The starting design is an antibody Fv set against a recombinase family protein from Paenibacillus.

Target: MSDKEAVIYCRVGREEQLMDKEAIIYCRTATTEQDINAQLELCKKHANEQGYTIENVFWDHGVSTNADRPKFDDLRKFMDGNPNGTLIVSSYDRLHRDSISMYNFIQFAKGANYNVVSASNNDSSLKELELICGIDKMVKEQEASE

Starting design: VH: QVQLQESGPGLVKPSETLSLTCTVSGFLVSKYSSHWVRQAPGKGLEWLGVIYSSGETDYNTPFTSRLTISVDTSKNQFSLKLSSVTAADTAVYYCARNLGRGDDHWGQGTLVTVSS VL: EIVLTQSPDFQSVTPKEKVTITCRASQSIHKVLHWYQQKPDQSPKLLIKHASTLESGIPSRFSGSGSGTDFTLTINSLEAEDAATYYCQQNLGGLSTFGQGTKLEIK

This is the structural model for those sequences.
């Protein structure tokens, strides 16, 4: 078996070697009444459809984005020490609802060379989300300096 | 060529601090997770902890009060300190880069004996 | 803490036989389980990652299976060089534990 890691190449117009696809999953429910297993199964389904093998799973059950999220903290440590991967979430708002925090997370993921993928058909592309969040961040920062 | 090498005193007195250094070459310690694993004579592998490239650490539960893992990026090294040792801490100590990602690399291991 | 329990602890085997080693997790670890081989006086060597993905350079007689709590390492047609101690390891959520090990000897 190849010792290839999950590495994503952004190459246009060239034929390249096949890449192994491995992904990590993050799930979060804001309340204990929400079904975290449903989120996990959605992410697993998306991973299977896209040909990803699941490398690791992190989850915070009943935790809002503005509280301590110990498994999200573990996720960030894992990504930083284990670069070149793919992160799958059920929707991007599982990571952050706030545009400034989401923009900062996207930049963090780029630094760790991670592709961040939403299993939701309703989410914008990551590139569009980055642009929207970045503009919103600039506007909010200008308002605060006034 | 990726290499890891443990170094430090082979004999430590009870109640003292065990201190080991892993010197790495062929990669930057600042780019990978760095682990310590030990093995008592005739026993199994025991994961001690990890230091991430961020400098954050996670320790196996029995060791949280006694273990410190640190990194020195200028020397491309990471280190282990285990305080208040007893004979039960006698083991071969391994340093390793990543575990379970297919690019795992292990040092040769170094025996540390805790004895009066 | 996630405890991994291997079975058997020890097995004496004849070359060319099929060998099966099991690893049971105290809670679901999905497929976040890896198998290592350790020969006497050597460092551990990764054989299989993520329950079933064979590591580069490992002979195809090694295979792994399982998900959730029950995992199996299989050696089809044992070779003399496979005499070693085998460990399962999990790193779900970034924290790691090892099984207690399974020692294989050649009859």
């Amino acid at each position: 078996m190849s010792d290839k890691e999950a590495v994503i190449y952004c190459r246009v117009g060239r034929e390249e070697q096949l890449m192994d696809k491995e992904a990590i999953i993050y799930c979060r429910t804001a309340t204990t009444e929400q079904d975290i297993n449903a989120q996990l199964e959605l992410c697993k389904k998306h991973a299977n459809e896209q040909g990803y093998t699941i490398e690791n799973v992190f989850w915070d059950h009943g935790v809002s984005t503005n509280a301590d999220r110990p498994k999200f903290d573990d996720l960030r440590k894992f990504m930083d020490g284990n670069p070149n991967g793919t992160l799958i979430v059920s929707s991007y708002d599982r990571l952050h609802r706030d545009s400034i925090s989401m923009y900062n997370f996207i930049q963090f993921a780029k630094g760790a060379n991670y592709n961040v993928v939403s299993a939701s058909n309703n989410d914008s592309s990551l590139k569009e989300l980055e642009l929207i969040c970045g503009i919103d961040k600039m506007v909010k920062e200008q308002e605060a300096s006034e | 060529q990726v290499q890891l090498q443990e170094s430090g005193p082979g004999l430590v007195k009870p109640s003292e601090t065990l201190s080991l250094t892993c010197t790495v070459s062929g990669f930057l310690v600042s780019k990978y997770s760095s682990h310590w694993v030990r093995q008592a004579p005739g026993k199994g592998l025991e994961w001690l902890g990890v230091i991430y490239s961020s400098g954050e650490t996670d320790y196996n539960t029995p060791f949280t009060s006694r273990l410190t893992i640190s990194v020195d990026t200028s020397k491309n090294q990471f280190s282990l300190k285990l305080s208040s040792v007893t004979a039960a801490d006698t083991a071969v100590y391994y340093c390793a880069r990543n575990l379970g990602r297919g690019d795992d690399h292990w040092g040769q291991g170094t025996l540390v004996t805790v004895s009066s | 803490e996630i405890v991994l329990t291997q079975s058997p602890d020890f097995q004496s085997v004849t070359p060319k036989e099929k060998v099966t080693i099991t690893c049971r997790a105290s809670q679901s670890i999905h497929k976040v389980l890896h198998w290592y081989q350790q020969k006497p006086d050597q460092s551990p060597k990764l054989l299989i990652k993520h329950a079933s993905t064979l590591e580069s350079g490992i002979p195809s007689r090694f295979s792994g299976s399982g998900s959730g709590t029950d995992f199996t390492l299989t050696i089809n047609s044992l070779e003399a060089e496979d005499a070693a101690t085998y460990y399962c390891q999990q790193n779900l959520g970034g924290l790691s534990t090892f099984g207690q090990g399974t020692k294989l000897e050649i009859k």

Every structure and effect on binding here is a computed estimate, not a measurement. Numbering is sequential along each chain, and binder residues are marked heavy or light.

The heavy chain covers the end of a target helix and the following loop. Heavy Y52, E56 and D58 surround target K77, while heavy R101 forms a salt bridge with target E55. The light chain lies along the target strand from N56 to W59.

The first variant is heavy Y52D + light L54I + light G94L. The tyrosine rests on target K77, the leucine has no stable contact, and the glycine grazes target N56 and F58. The model says these mutations greatly weaken the interface. No reliable pose emerges. Losing the aromatic ring may matter, but no mutation is tested alone.

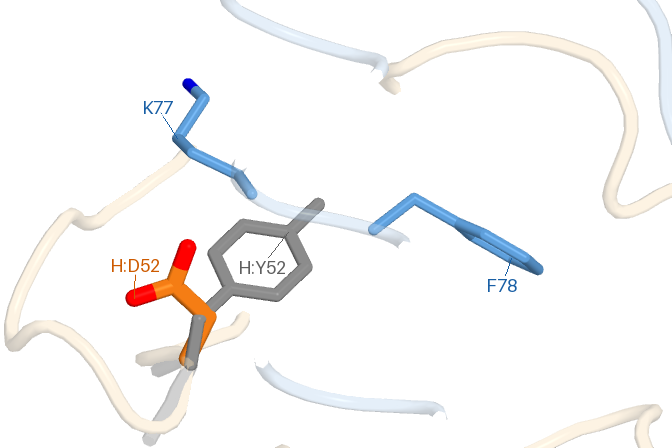
Heavy Y52D overlaid on the earlier pose near target K77 and F78, with the old side chain gray, the new orange and target residues blue. In every panel, a dashed line is a polar contact in that particular model; the text goes by what most predictions agree on, which may be fewer bonds.

Next comes heavy D103N + light K49R + light G93R. The aspartate has no steady partner, the lysine pairs with target E22, and the glycine backbone hydrogen-bonds to target N56. We'd expect binding far weaker than the starting design's. The placement is uncertain, though arginine at light 93 might be repelled by target K71.

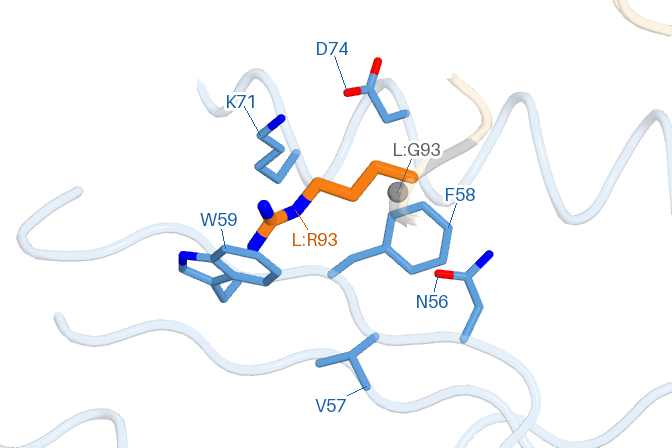
Light G93R overlaid on the earlier pose near target F58, W59 and K71.

Heavy D103E + light G93F changes the same aspartate and glycine. The binder is predicted to end up binding far better, making this the current lead. Light F93 keeps the backbone bond and lies against target V57, F58, W59 and K71. Since heavy E103 makes no steady contact, the likelier cause is the ring covering this largely hydrophobic patch.

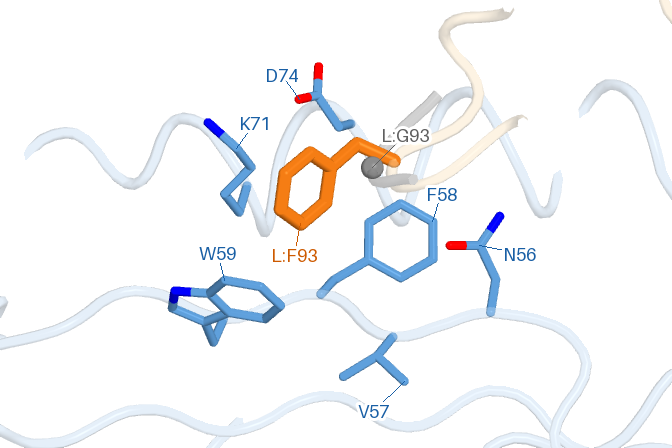
Light G93F beside target V57, F58, W59 and K71.

Heavy S33G removes a CDR-H1 side chain that hydrogen-bonds to the backbone of target G81. The model says this strengthens the interface, and the mutation joins the current lead. The backbone-to-backbone bond survives and heavy Y52 settles onto target G81, although bonds to target D80 are lost. Glycine may allow a closer fit at the helix end.

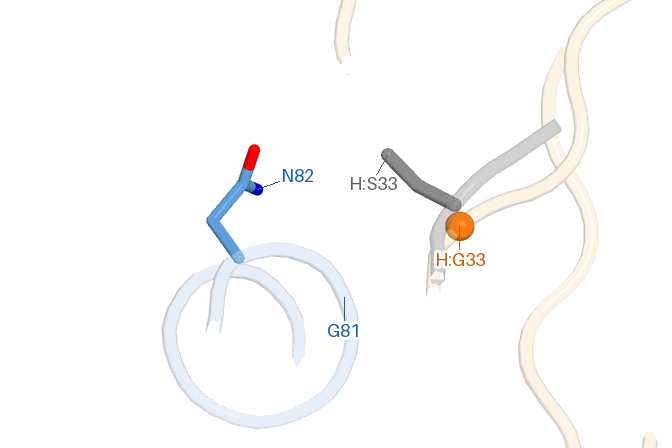
Heavy S33G beside target G81 and N82.

Heavy S34W + heavy N98G replaces a serine with no stable contact and an asparagine that brushes target G81 and N82. We'd expect much weaker binding than the current lead's. The tryptophan finds no partner, and heavy R101 loses its salt bridge to target E55, suggesting that CDR-H3 shifts.

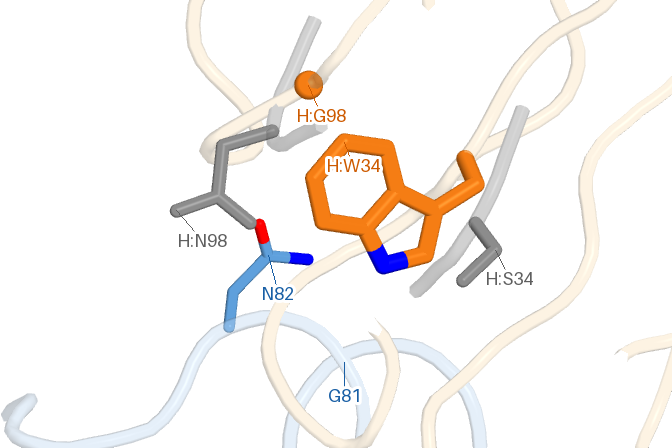
Heavy S34W and N98G with target G81 and N82.

Heavy N98G alone removes that same lightly touching asparagine. Predicted binding ends up far worse, so the tryptophan is not needed for the loss. Heavy G100 gains a backbone bond to target N82, but heavy R101 loses its own bond there. The asparagine may help shape this version of the loop.

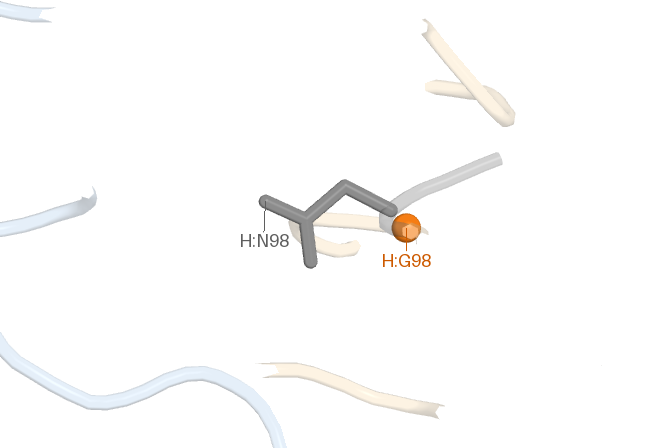
Heavy N98G, with the earlier binder overlaid on the new pose.

Heavy S34W + heavy G102S + heavy D104N alters residues with no lasting target contact. The model leaves the interface about as strong as before, and the current lead stays. None of the new side chains engages the target, which may explain the indifference.

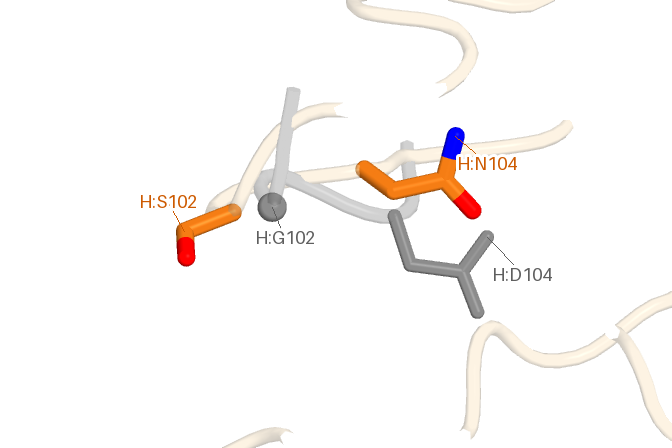
Heavy G102S and D104N, with no target residue near enough to draw.

In heavy R101H + light T53D, the outgoing arginine pairs with target E55 and bonds to the backbone of target N82, P83 and N84. The threonine skims target T53. We'd expect binding far below the current lead's. No dependable pose results. Histidine, shorter and mostly neutral, probably cannot replace arginine, and the aspartate adds negative charge near an acidic surface.

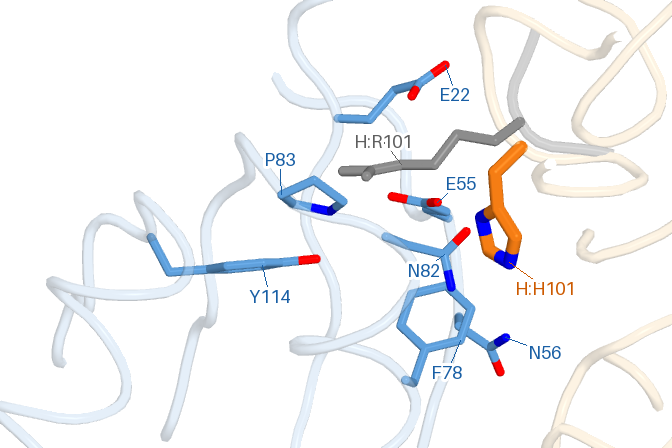
Heavy R101H overlaid on the earlier pose near target E55, N82 and P83.

Heavy N98G + heavy G102S + heavy D104N combines CDR-H3 mutations at positions where only the asparagine touches the target, lightly, at G81 and N82. The binder is predicted to bind better, and all three enter the current lead. Heavy S102 now hydrogen-bonds to target D20. Glycine at heavy 98, harmful alone, may let the altered loop reach this partner. A mutation's effect can depend on its neighbours.

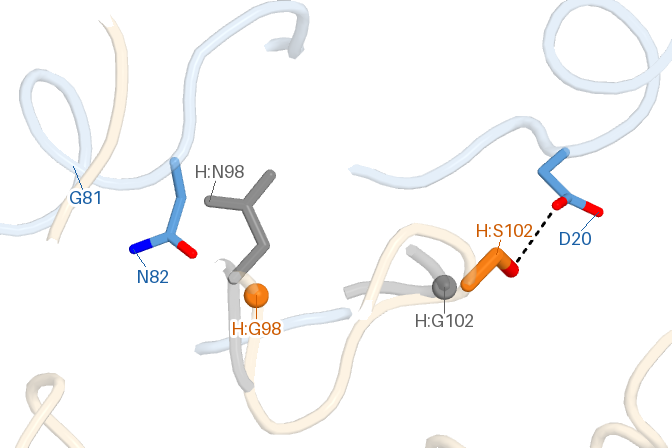
Heavy N98G and G102S with target D20, G81 and N82.

Heavy S54G + heavy E56Y + light F93G replaces a serine grazing target D80, a glutamate against target K77, and the ring on the hydrophobic patch. The model says the interface weakens sharply. The binder adopts a different pose, with heavy Y56 on target L40, V57 and W59. The phenylalanine may have helped fix the original orientation.

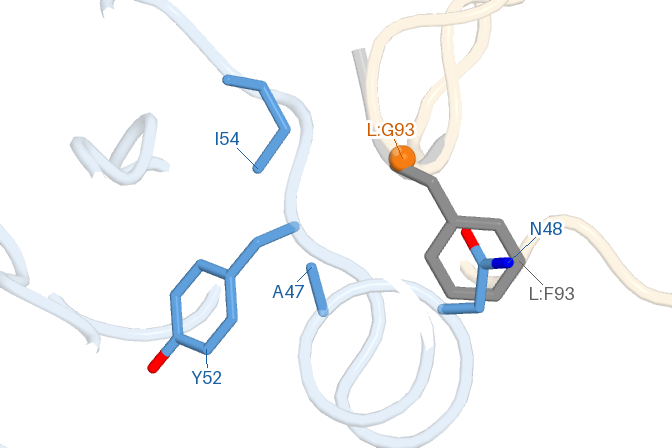
Light F93G near target N48 and Y52, with the earlier binder overlaid on the new pose.

Heavy G33L + heavy S53R changes the glycine bonded to target G81 and a serine that, in the current lead, again bonds to target D80. We'd expect much weaker binding. The arginine forms a salt bridge with target D80 and the leucine touches target G81, but heavy R101 loses its bonds to target N82 and P83. The added bulk plausibly displaces more valuable contacts than it creates.

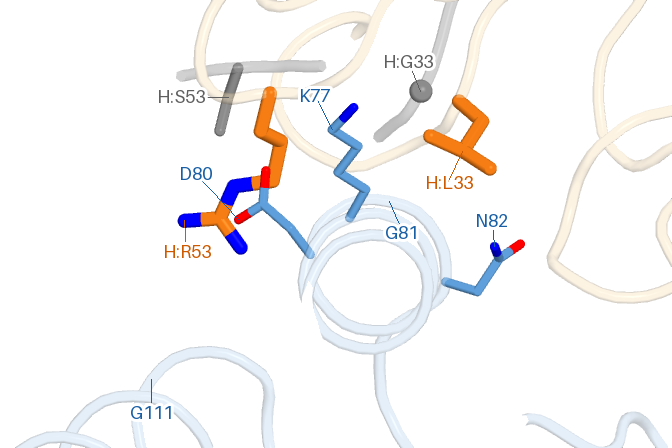
Heavy G33L and S53R beside target D80, G81 and N82.

In heavy K31M + heavy Y52K + light N91Q, the original lysine brushes target D80 and P83, the tyrosine covers target K77 and G81, and the asparagine backbone bonds to target N56. Predicted binding ends up far worse. Without a trustworthy pose the cause is unclear, but replacing the ring with a positive charge beside target K77 is a reasonable suspect.

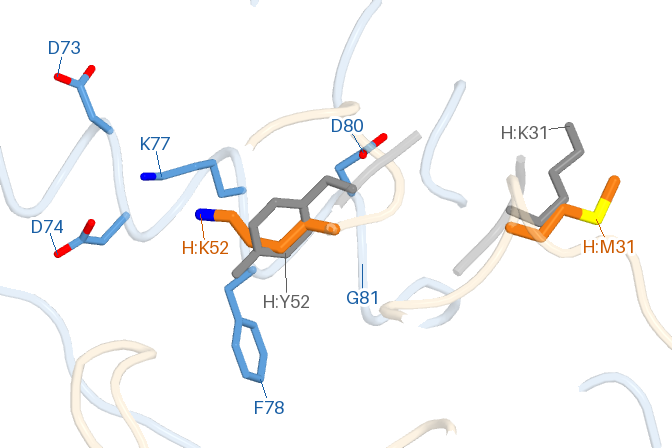
Heavy K31M and Y52K overlaid on the earlier pose near target K77, D80 and G81.

Heavy S54N + light F93G exchanges the serine near target D80 and the ring spanning target V57, F58, W59 and K71. The model says this weakens the interface. Heavy N54 makes a backbone bond to target D80, and light G93 keeps the one to target N56, so the missing aromatic packing is the likely cost.

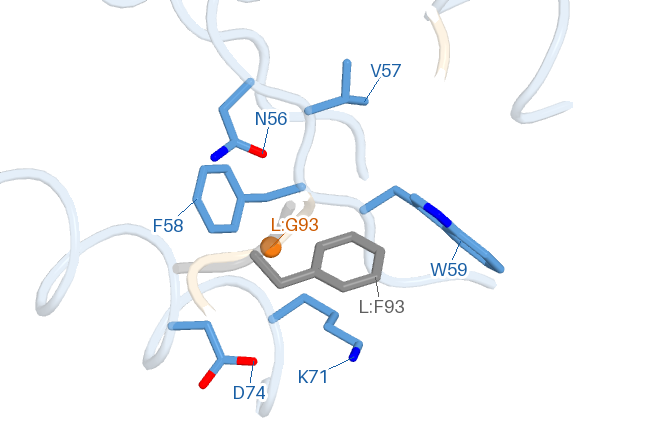
Light F93G beside target N56, F58, W59 and K71.

Heavy G33Y + light H30I replaces the glycine at target G81 and a histidine resting on target W59. We'd expect binding far weaker than the current lead's. The binder cannot be placed with confidence. Tyrosine may crowd the helix end, though losing the histidine could also contribute.

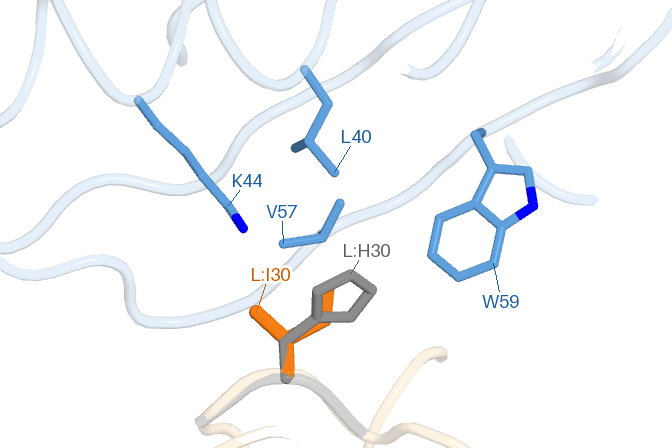
Light H30I overlaid on the earlier pose near target V57 and W59.

The best design overall carries heavy S33G + N98G + G102S + D103E + D104N together with light G93F. It has a confidently modelled interface and is predicted to bind far better than the start.

Final design: VH: QVQLQESGPGLVKPSETLSLTCTVSGFLVSKYGSHWVRQAPGKGLEWLGVIYSSGETDYNTPFTSRLTISVDTSKNQFSLKLSSVTAADTAVYYCARGLGRSENHWGQGTLVTVSS VL: EIVLTQSPDFQSVTPKEKVTITCRASQSIHKVLHWYQQKPDQSPKLLIKHASTLESGIPSRFSGSGSGTDFTLTINSLEAEDAATYYCQQNLFGLSTFGQGTKLEIK

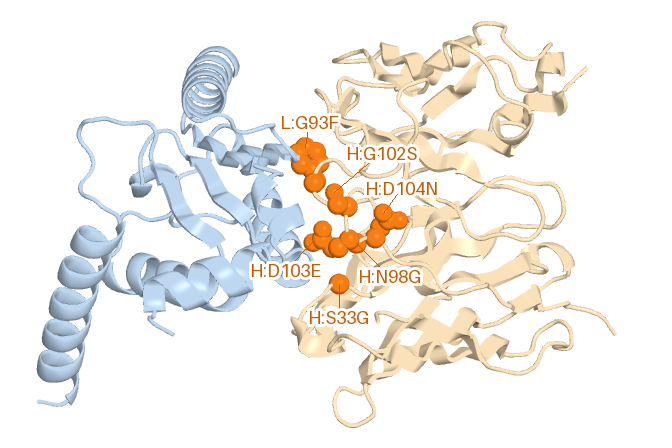
The final complex, with the target pale blue, the binder pale orange and side chains that differ from the start as orange spheres.

The predictions favor an aromatic ring at light 93, over target V57, F58, W59 and K71, and glycine at heavy 33, against target G81. They favor keeping arginine at heavy 101 to link target E55 with the loop at N82 and P83, and tyrosine at heavy 52 against target K77. Light H30 on target W59 and light K49 beside target D20 and E22 round out the interface, though none of these retained residues is tested singly. Serine at heavy 102 reaches target D20 when accompanied by heavy G98 and N104, so these are best kept together. The predictions argue against heavy N98G alone and, less certainly, against bulk at heavy 33, charge at heavy 52, a shorter side chain at heavy 101, and glycine or arginine at light 93.